Scientist: The target is a NIPSNAP domain-containing protein from Bacteria.
Target sequence: MSAPIWIIDDVVVRPGHGPAFLQRYLKEYAPGAASRGMTLVHQMVEPAMWLDDEPNRILLIWSVPDAGAMWVSKHVARMTTDVTAFWEETAPPFIISRKRSITAEASQLEALANV
Starting binder sequence: GIVESPEKAIILKGGKYYKANIIVVIDLDTANYKVTIIDAEEITAEEADELYEKSRQFIDRQYMYLLI

Co-folded model of the target and the binder:
Amino acid sequence: MSAPIWIIDDVVVRPGHGPAFLQRYLKEYAPGAASRGMTLVHQMVEPAMWLDDEPNRILLIWSVPDAGAMWVSKHVARMTTDVTAFWEETAPPFIISRKRSITAEASQLEALANV
Amino acid sequence: GIVESPEKAIILKGGKYYKANIIVVIDLDTANYKVTIIDAEEITAEEADELYEKSRQFIDRQYMYLLI
Repeated sequence: MSAPIWIIDDVVVRPGHGPAFLQRYLKEYAPGAASRGMTLVHQMVEPAMWLDDEPNRILLIWSVPDAGAMWVSKHVARMTTDVTAFWEETAPPFIISRKRSITAEASQLEALANV
Repeated sequence: GIVESPEKAIILKGGKYYKANIIVVIDLDTANYKVTIIDAEEITAEEADELYEKSRQFIDRQYMYLLI
């Protein structure tokens, strides 16, 4: 039994840095993630406008087809330097924090569980 | 090809939480995989939550809940 896994980057950007961060993410991080089997499905901005004087929250929502694909993506990411180069070198001037969540749709949890 | 990927996990079993070292054996061509638990240490629910939340912030080496 299989079901998609959703990988969410939840990023709080420094005031006024949202557009620049998103541009760098899409140019410098996203292609590598896609090559590892991830599909970028949503790019969401909270609030629904760019702020100059306050932080925005950006949700980058990716999917992989199943848990095995998630493990493949994680393993391959460990073998490349583009992930650490982006998050440790490029991103810090633009962001306050980031969190990654590995999730599934609530309706799919039974299909993902071992019986 | 087949690879072995050492990972860390939080396991919930029988109402108890564990932190574990695991090996994920992955067929990179098919995405088939198998998990082997190397060791596990019982932890509290509070410790599990702390490990999980902290892990979400790190790029590498994360405690994830075991999905199997």
Structures and outcomes alike are computed here, taken from how a model scores the interface, and nothing is measured. I would like to ask, if you don't mind, whether Val3Gln/Arg56Tyr, on the binder's first strand and its helix, is bad news for binding.

Colleague: Yes, it's predicted to be bad news, by a plain margin, so the starting design remains the running best. Binder Val3 rests against the target's His75, and Gln3 still does. Arg56 lies along the target's Lys99 despite the like charge, hydrogen-bonds to Ser101 and pairs backbone to backbone with Arg100. Tyr56 keeps only the contact with Lys99. The lost hydrogen bonds may be the cost, though the two substitutions aren't separated.

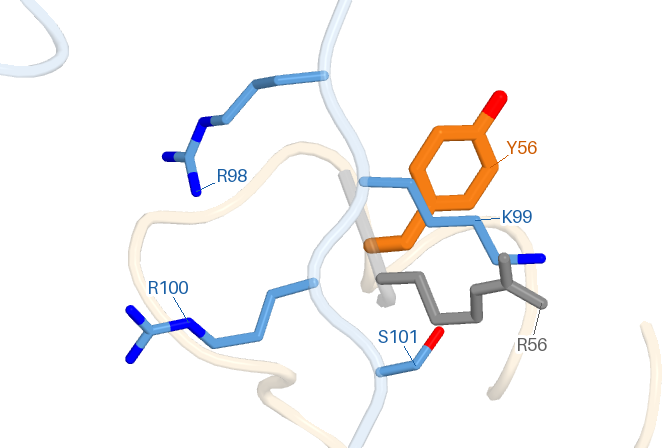
Arg56Tyr, with the old side chain in gray, the new one in orange and target residues Arg98, Lys99, Arg100 and Ser101 in blue. The close-ups each come from a single predicted structure, whose polar contacts are dashed; the text goes by what most predictions agree on, which may be fewer bonds.

Scientist: If Leu67Pro went into the binder, in the loop near its C-terminus, would the complex with the target be more or less stable?

Colleague: More stable, the model predicts, and plainly so. This candidate becomes the running best. Leu67 only grazes the target's Ile5 and Met70, whereas Pro67 sits snugly against Ala113. A compact nonpolar side chain probably suits that small nonpolar neighbor better, although one modest contact may not be the whole story.

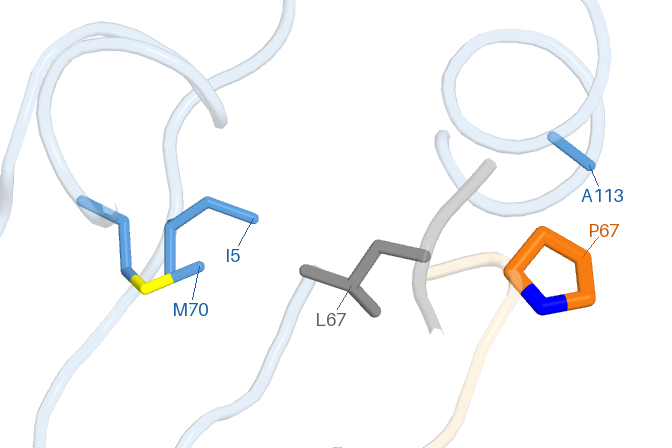
Leu67Pro, with target residues Ile5, Met70 and Ala113.

Scientist: I would be grateful to learn whether the Phe58Gly variant, changed in the helix, is expected to keep, gain or lose binding to the target.

Colleague: It is expected to keep it, at about the same level, so the running best is unchanged. Phe58 makes only slight contact with the target's Arg98, and so does Gly58. Removing a large aromatic side chain costs little here, presumably because it was doing little at the interface.

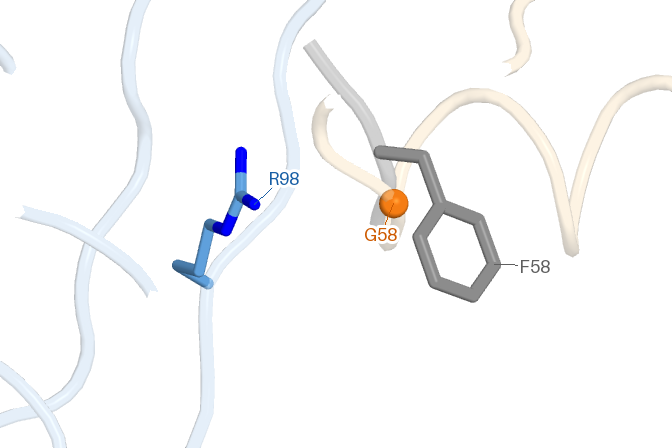
Phe58Gly, with target residue Arg98.

Scientist: Would you expect Val24Phe/Arg56Gln, on the second strand and the helix, to loosen this binder's hold on the target?

Colleague: Yes, the prediction is that it loosens it greatly, and the running best stays. Both Val24 and Phe24 lie against the target's Trp71. Gln56 keeps the backbone pairing with Arg100 and touches Lys99, but loses the hydrogen bond to Ser101. Nearby, binder Ile26 comes away from His75. That lost bond and lost nonpolar contact may both contribute, but the pair leaves the blame unassigned.

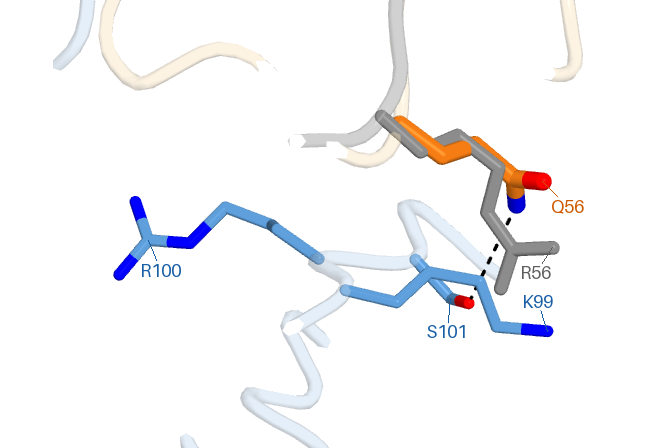
Arg56Gln, with target residues Lys99, Arg100 and Ser101.

Scientist: Would Val3Glu/Leu28Tyr, on the first strand and in the loop after the second, be a gain or a loss for binding to the target?

Colleague: A loss, and a large one by prediction, so the running best holds. Glu3 has only a faint contact with His75, where Val3 sits close. Tyr28 still covers the target's Val72, as Leu28 does. Binder Ile26 also leaves His75. New polar links appear, from Glu53 to Lys99 and from the backbone of Gln62 to Lys74, yet they don't rescue the candidate. Weaker cover of His75 is a possible reason, with neither substitution isolated.

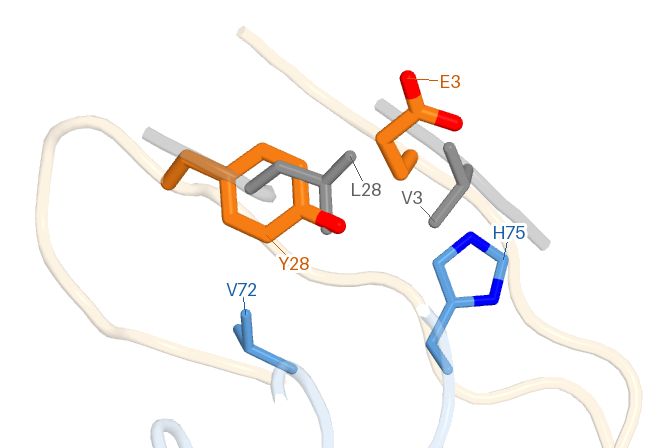
Leu28Tyr and Val3Glu, with target residues Val72 and His75.

Scientist: I'd be very thankful if you could tell me whether the Val24Ala variant loses or gains affinity relative to the running best.

Colleague: It is predicted to lose affinity, plainly though not drastically. The running best carries on. Ala24 still meets the target's Trp71, and binder Glu53 even gains a salt bridge with Lys99. The likely shortfall is size: alanine offers Trp71 less nonpolar surface than valine. This time the substitution stands alone, so the loss belongs to position 24.

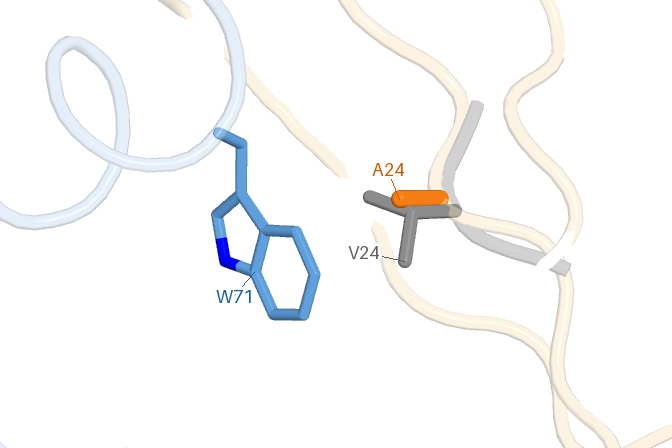
Val24Ala, with target residue Trp71.

Scientist: Is Tyr33Pro, on the binder's third strand, bad news for binding?

Colleague: Yes, very bad news in the predictions, and the running best is kept. Tyr33 spreads over the target's Ala67, Gly68 and Trp71. Pro33 keeps Ala67 and Trp71 but loses Gly68. Contacts also slip elsewhere: binder Glu7 no longer lies along Lys74, and Ile26 leaves His75. A new backbone hydrogen bond from Gln62 to Lys74 doesn't make up for this. Losing the broad aromatic ring is the probable cause.

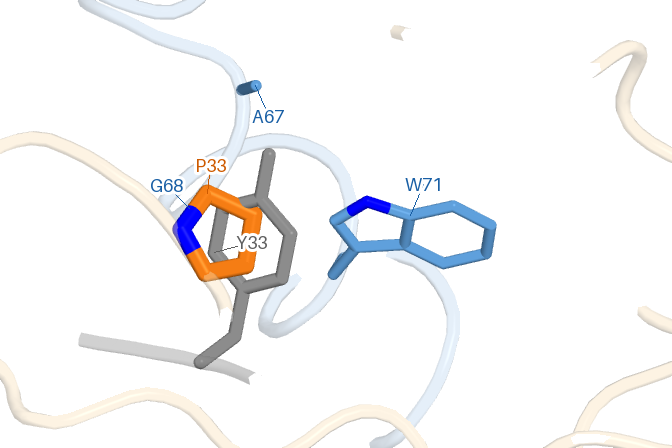
Tyr33Pro, with target residues Ala67, Gly68 and Trp71.

Scientist: With Leu28Met in the loop after the second strand, would the complex be more or less stable?

Colleague: About equally stable, as modelled, so the substitution isn't carried forward. Leu28 covers the target's Val72. Met28 does the same and also reaches His75. Both side chains are nonpolar and similar in size, which probably explains why the exchange is nearly neutral.

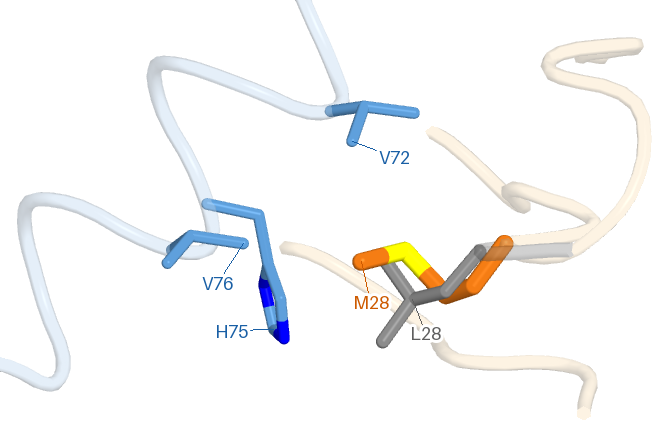
Leu28Met, with target residues Val72, His75 and Val76.

Scientist: Is the Phe58Asp/Ile68Met variant, changed in the helix and the C-terminal loop, expected to keep, gain or lose binding?

Colleague: It is expected to gain binding, plainly, and it becomes the running best, with Leu67Pro still in place. The contacts don't explain this well. Asp58 remains at the edge of Arg98, much as Phe58 was, and Met68 has no lasting contact where Ile68 touched Trp71. A negative charge near Arg98 could help, but nothing here separates the two substitutions.

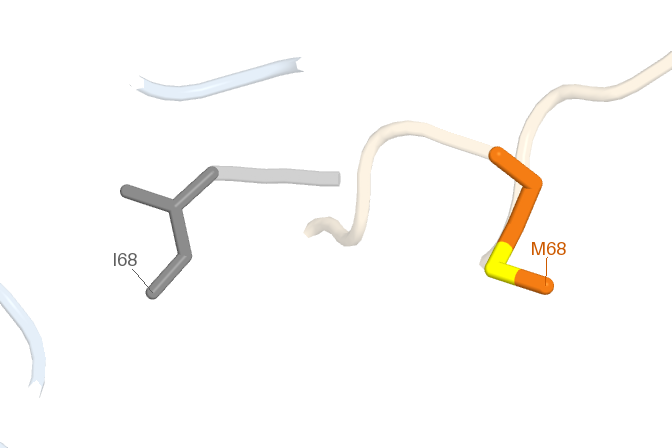
Ile68Met, with the old binder laid onto the new pose and no target residue close enough to be drawn.

Scientist: Would you expect Ser5Leu/Asp60Tyr, on the first strand and in the loop after the helix, to loosen the hold on the target?

Colleague: Yes, it is predicted to loosen it a great deal, so the running best stays. Ser5 hydrogen-bonds to the target's His75 and Arg78, while Leu5 merely rests on His75. Asp60 has a salt bridge with Arg78. Tyr60 instead lies over Ala77, Arg78, Val83 and Thr84. Greasy contact seems a poor exchange for polar and charged partners at Arg78, though the two losses come together.

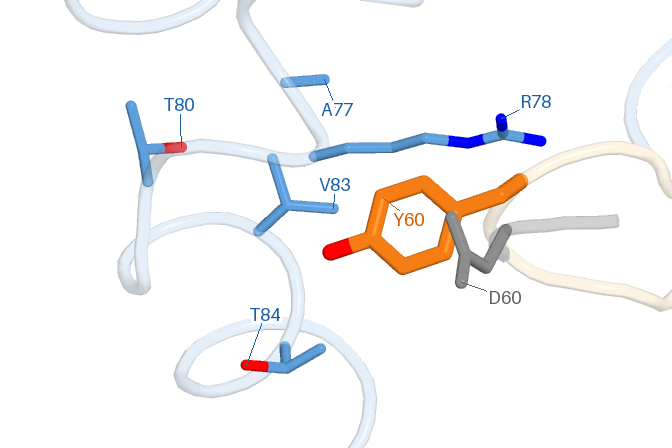
Asp60Tyr, with target residues Ala77, Arg78, Thr80, Val83 and Thr84.

Scientist: Would Ile59Gly, in that same loop, be a gain or a loss for binding?

Colleague: A plain gain, by prediction, and the new running best. Ile59 rests on the target's Trp87 and Arg98, while Gly59 makes only passing contact with Lys74, Arg98 and Arg100. The notable change is next door. Asp60 exchanges its salt bridge with Arg78 for one with Arg100, settles against Ala77 and gains a backbone hydrogen bond to Lys74. Perhaps the small glycine lets the loop place Asp60 better.

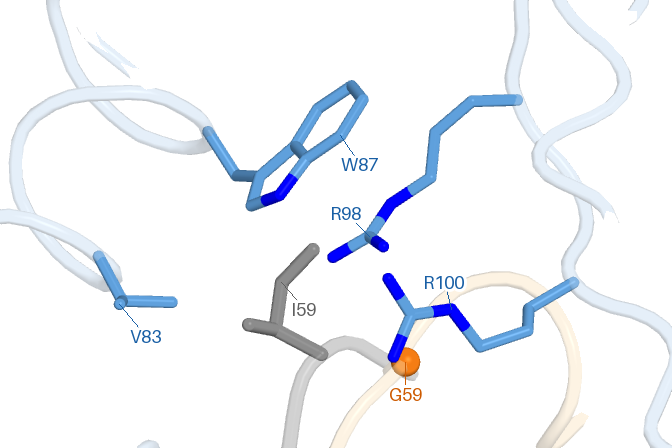
Ile59Gly, with target residues Val83, Trp87, Arg98 and Arg100.

Scientist: Does the Pro6Thr variant, changed on the first strand, lose or gain affinity relative to the running best?

Colleague: It loses affinity in the predictions, by a plain margin, and isn't carried forward. The backbone of residue 6 hydrogen-bonds to the target's Arg78 before and after. The visible losses are at its neighbors: binder Ser5 drops its hydrogen bond to Arg78, and Leu66 comes off Trp71. Those losses may account for the result, but why threonine brings them about isn't clear.

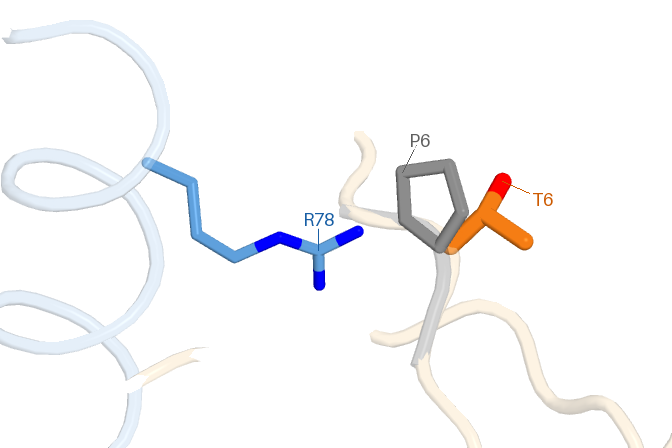
Pro6Thr, with target residue Arg78.

Scientist: Is Glu7Phe/Gln57Asn, on the first strand and the helix, bad news for binding?

Colleague: Yes, plainly bad news as predicted, and the running best remains. Glu7 forms salt bridges with the target's Lys74 and Arg78 and lies against Trp71. Phe7 touches all three but carries no charge. Gln57 has a backbone hydrogen bond to Arg98, and Asn57 instead uses its side chain to bond the backbones of Arg98 and Arg100. The lost salt bridges are the likelier cost, though the pair isn't separated.

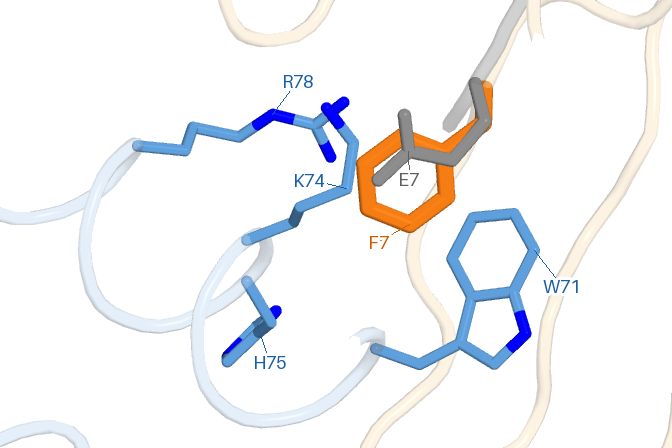
Glu7Phe, with target residues Trp71, Lys74, His75 and Arg78.

Scientist: If Asp60Gln went into the loop after the helix, would the complex be more or less stable?

Colleague: Less stable, plainly, according to the model, so Asp60 stays in the running best. Asp60 has its salt bridge with the target's Arg100 and backbone hydrogen bonds to Lys74 and Arg78. Gln60 keeps the backbone bond to Lys74 and finds new ones, from its side chain to the backbone of Ala77 and to Thr84. Being neutral, it can't form a salt bridge, which probably outweighs those gains.

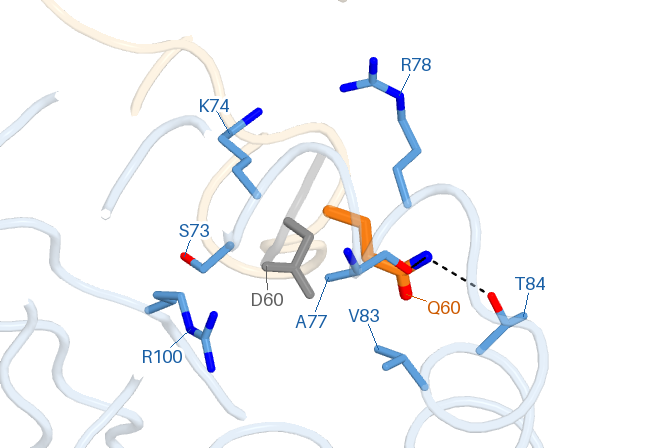
Asp60Gln, with target residues Ser73, Lys74, Ala77, Arg78, Val83, Thr84 and Arg100.

Scientist: Is the Arg56Met/Met64Leu variant, changed in the helix and on the fourth strand, expected to keep, gain or lose binding?

Colleague: It is expected to lose binding, by a plain margin, and the running best is unchanged. Leu64 touches the same target residues as Met64: Met70, Trp71, Lys74 and Ile102. Met56 keeps the backbone pairing with Arg100 and lies on Lys99 and Ser101, but it lacks arginine's side-chain hydrogen bonds to Ser101 and the backbone of Arg100. Those lost bonds are a plausible cause, not an isolated one.

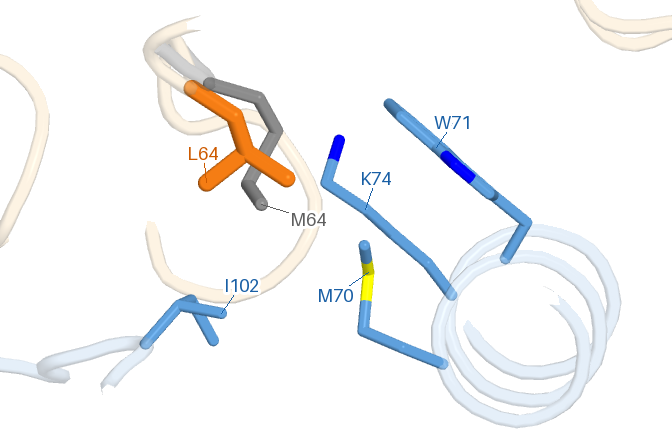
Met64Leu, with target residues Met70, Trp71, Lys74 and Ile102.

Scientist: Would you expect Arg61Gln, also in the loop after the helix, to loosen the hold on the target?

Colleague: Yes, the prediction is a plain loosening, and the running best keeps Arg61. That arginine lies along the target's Arg78 despite their like charges. Gln61 leaves Arg78 and just brushes Lys74. Binder Gln62 also loses its contact with Arg100, and Leu66 its contact with Trp71. The longer side chain's contact seems to be worth more than relief from the like charge.

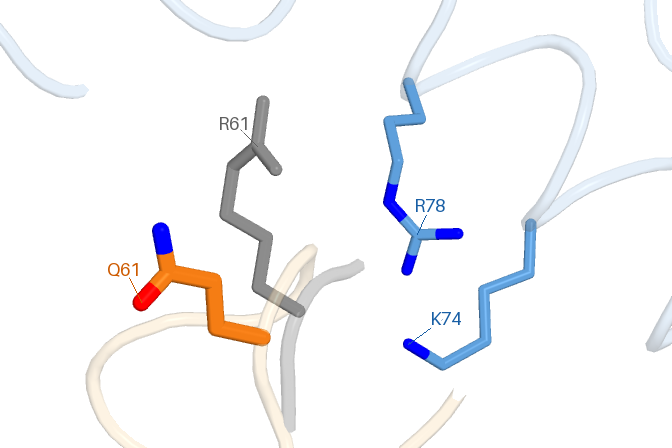
Arg61Gln, with target residues Lys74 and Arg78.

Scientist: Would Tyr33Gln, on the third strand, be a gain or a loss for binding?

Colleague: A loss, and a large one as modelled, so Tyr33 stays in the running best. Gln33 still touches the target's Ala67 and Trp71 and adds Val115, but it gives up Gly68. Binder Ala31 leaves Gly68 too, and Glu7 no longer lies along Lys74. A polar, non-aromatic side chain is probably a poor stand-in for tyrosine's ring on this surface.

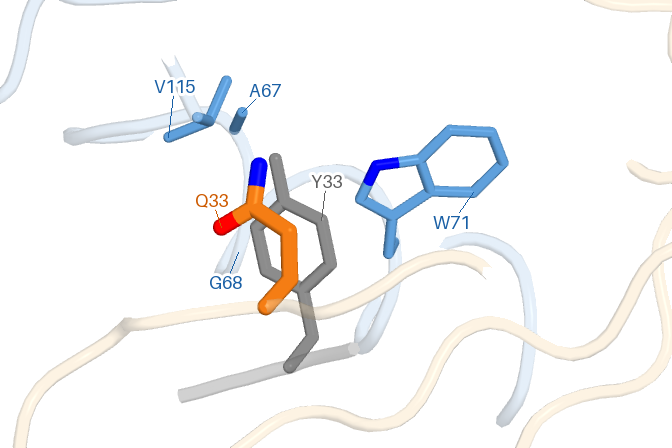
Tyr33Gln, with target residues Ala67, Gly68, Trp71 and Val115.

Scientist: Does the Pro6Ala/Tyr33Arg variant, changed on the first and third strands, lose or gain affinity relative to the running best?

Colleague: It is predicted to lose affinity heavily, and the running best stands. Ala6 keeps the backbone hydrogen bond to the target's Arg78. Arg33 has only light contact with Ala67, Trp71, Leu112 and Val115, in place of tyrosine's close fit. Ala31 again leaves Gly68, and Glu7 leaves Lys74. Loss of the aromatic ring is again the likely reason, although Pro6Ala may add to it.

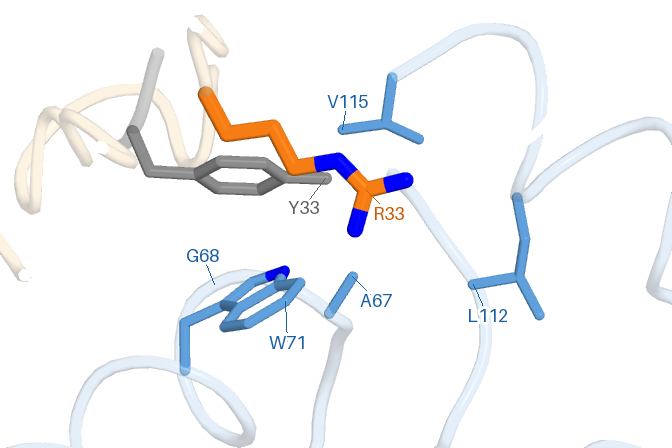
Tyr33Arg, with target residues Ala67, Gly68, Trp71, Leu112 and Val115.

Scientist: Which design is best overall, then?

Colleague: The one carrying Leu67Pro, Phe58Asp, Ile68Met and Ile59Gly, predicted to bind far better than the starting design.
Final binder sequence: GIVESPEKAIILKGGKYYKANIIVVIDLDTANYKVTIIDAEEITAEEADELYEKSRQDGDRQYMYLPM

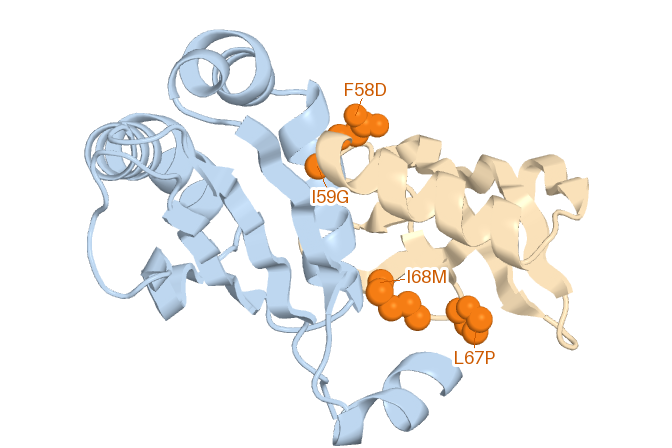
The whole final complex, with the target in pale blue, the binder in pale orange and the side chains that differ from the start as orange spheres.

Scientist: What does this target want from a binder?

Colleague: The predictions favor an aromatic side chain at binder position 33, over the target's Ala67, Gly68 and Trp71. Proline and glutamine each fail badly there alone, and arginine does in a pair. Position 24 wants a nonpolar side chain of about valine's size against Trp71: alanine is worse, and phenylalanine fares badly alongside another change. Position 28 accepts leucine or methionine over Val72.

Around the target's basic residues, negative charge is favored. Asp60 is better kept than made glutamine, and Glu7 probably matters for its salt bridges with Lys74 and Arg78. Not every binder arginine is a fault, however. Arg61 earns its place beside Arg78, and Arg56 probably does through its hydrogen bonds, since every candidate that replaces it does worse, always with a second change.

Proline is favored at 67 and glycine at 59, while Pro6 is better not made threonine. Position 58 tolerates losing its phenylalanine, and aspartate there belongs to a winning pair. The things to avoid are trading charged or hydrogen-bonding side chains near Arg78 and Arg100 for greasy ones, and shrinking the nonpolar cover on Trp71.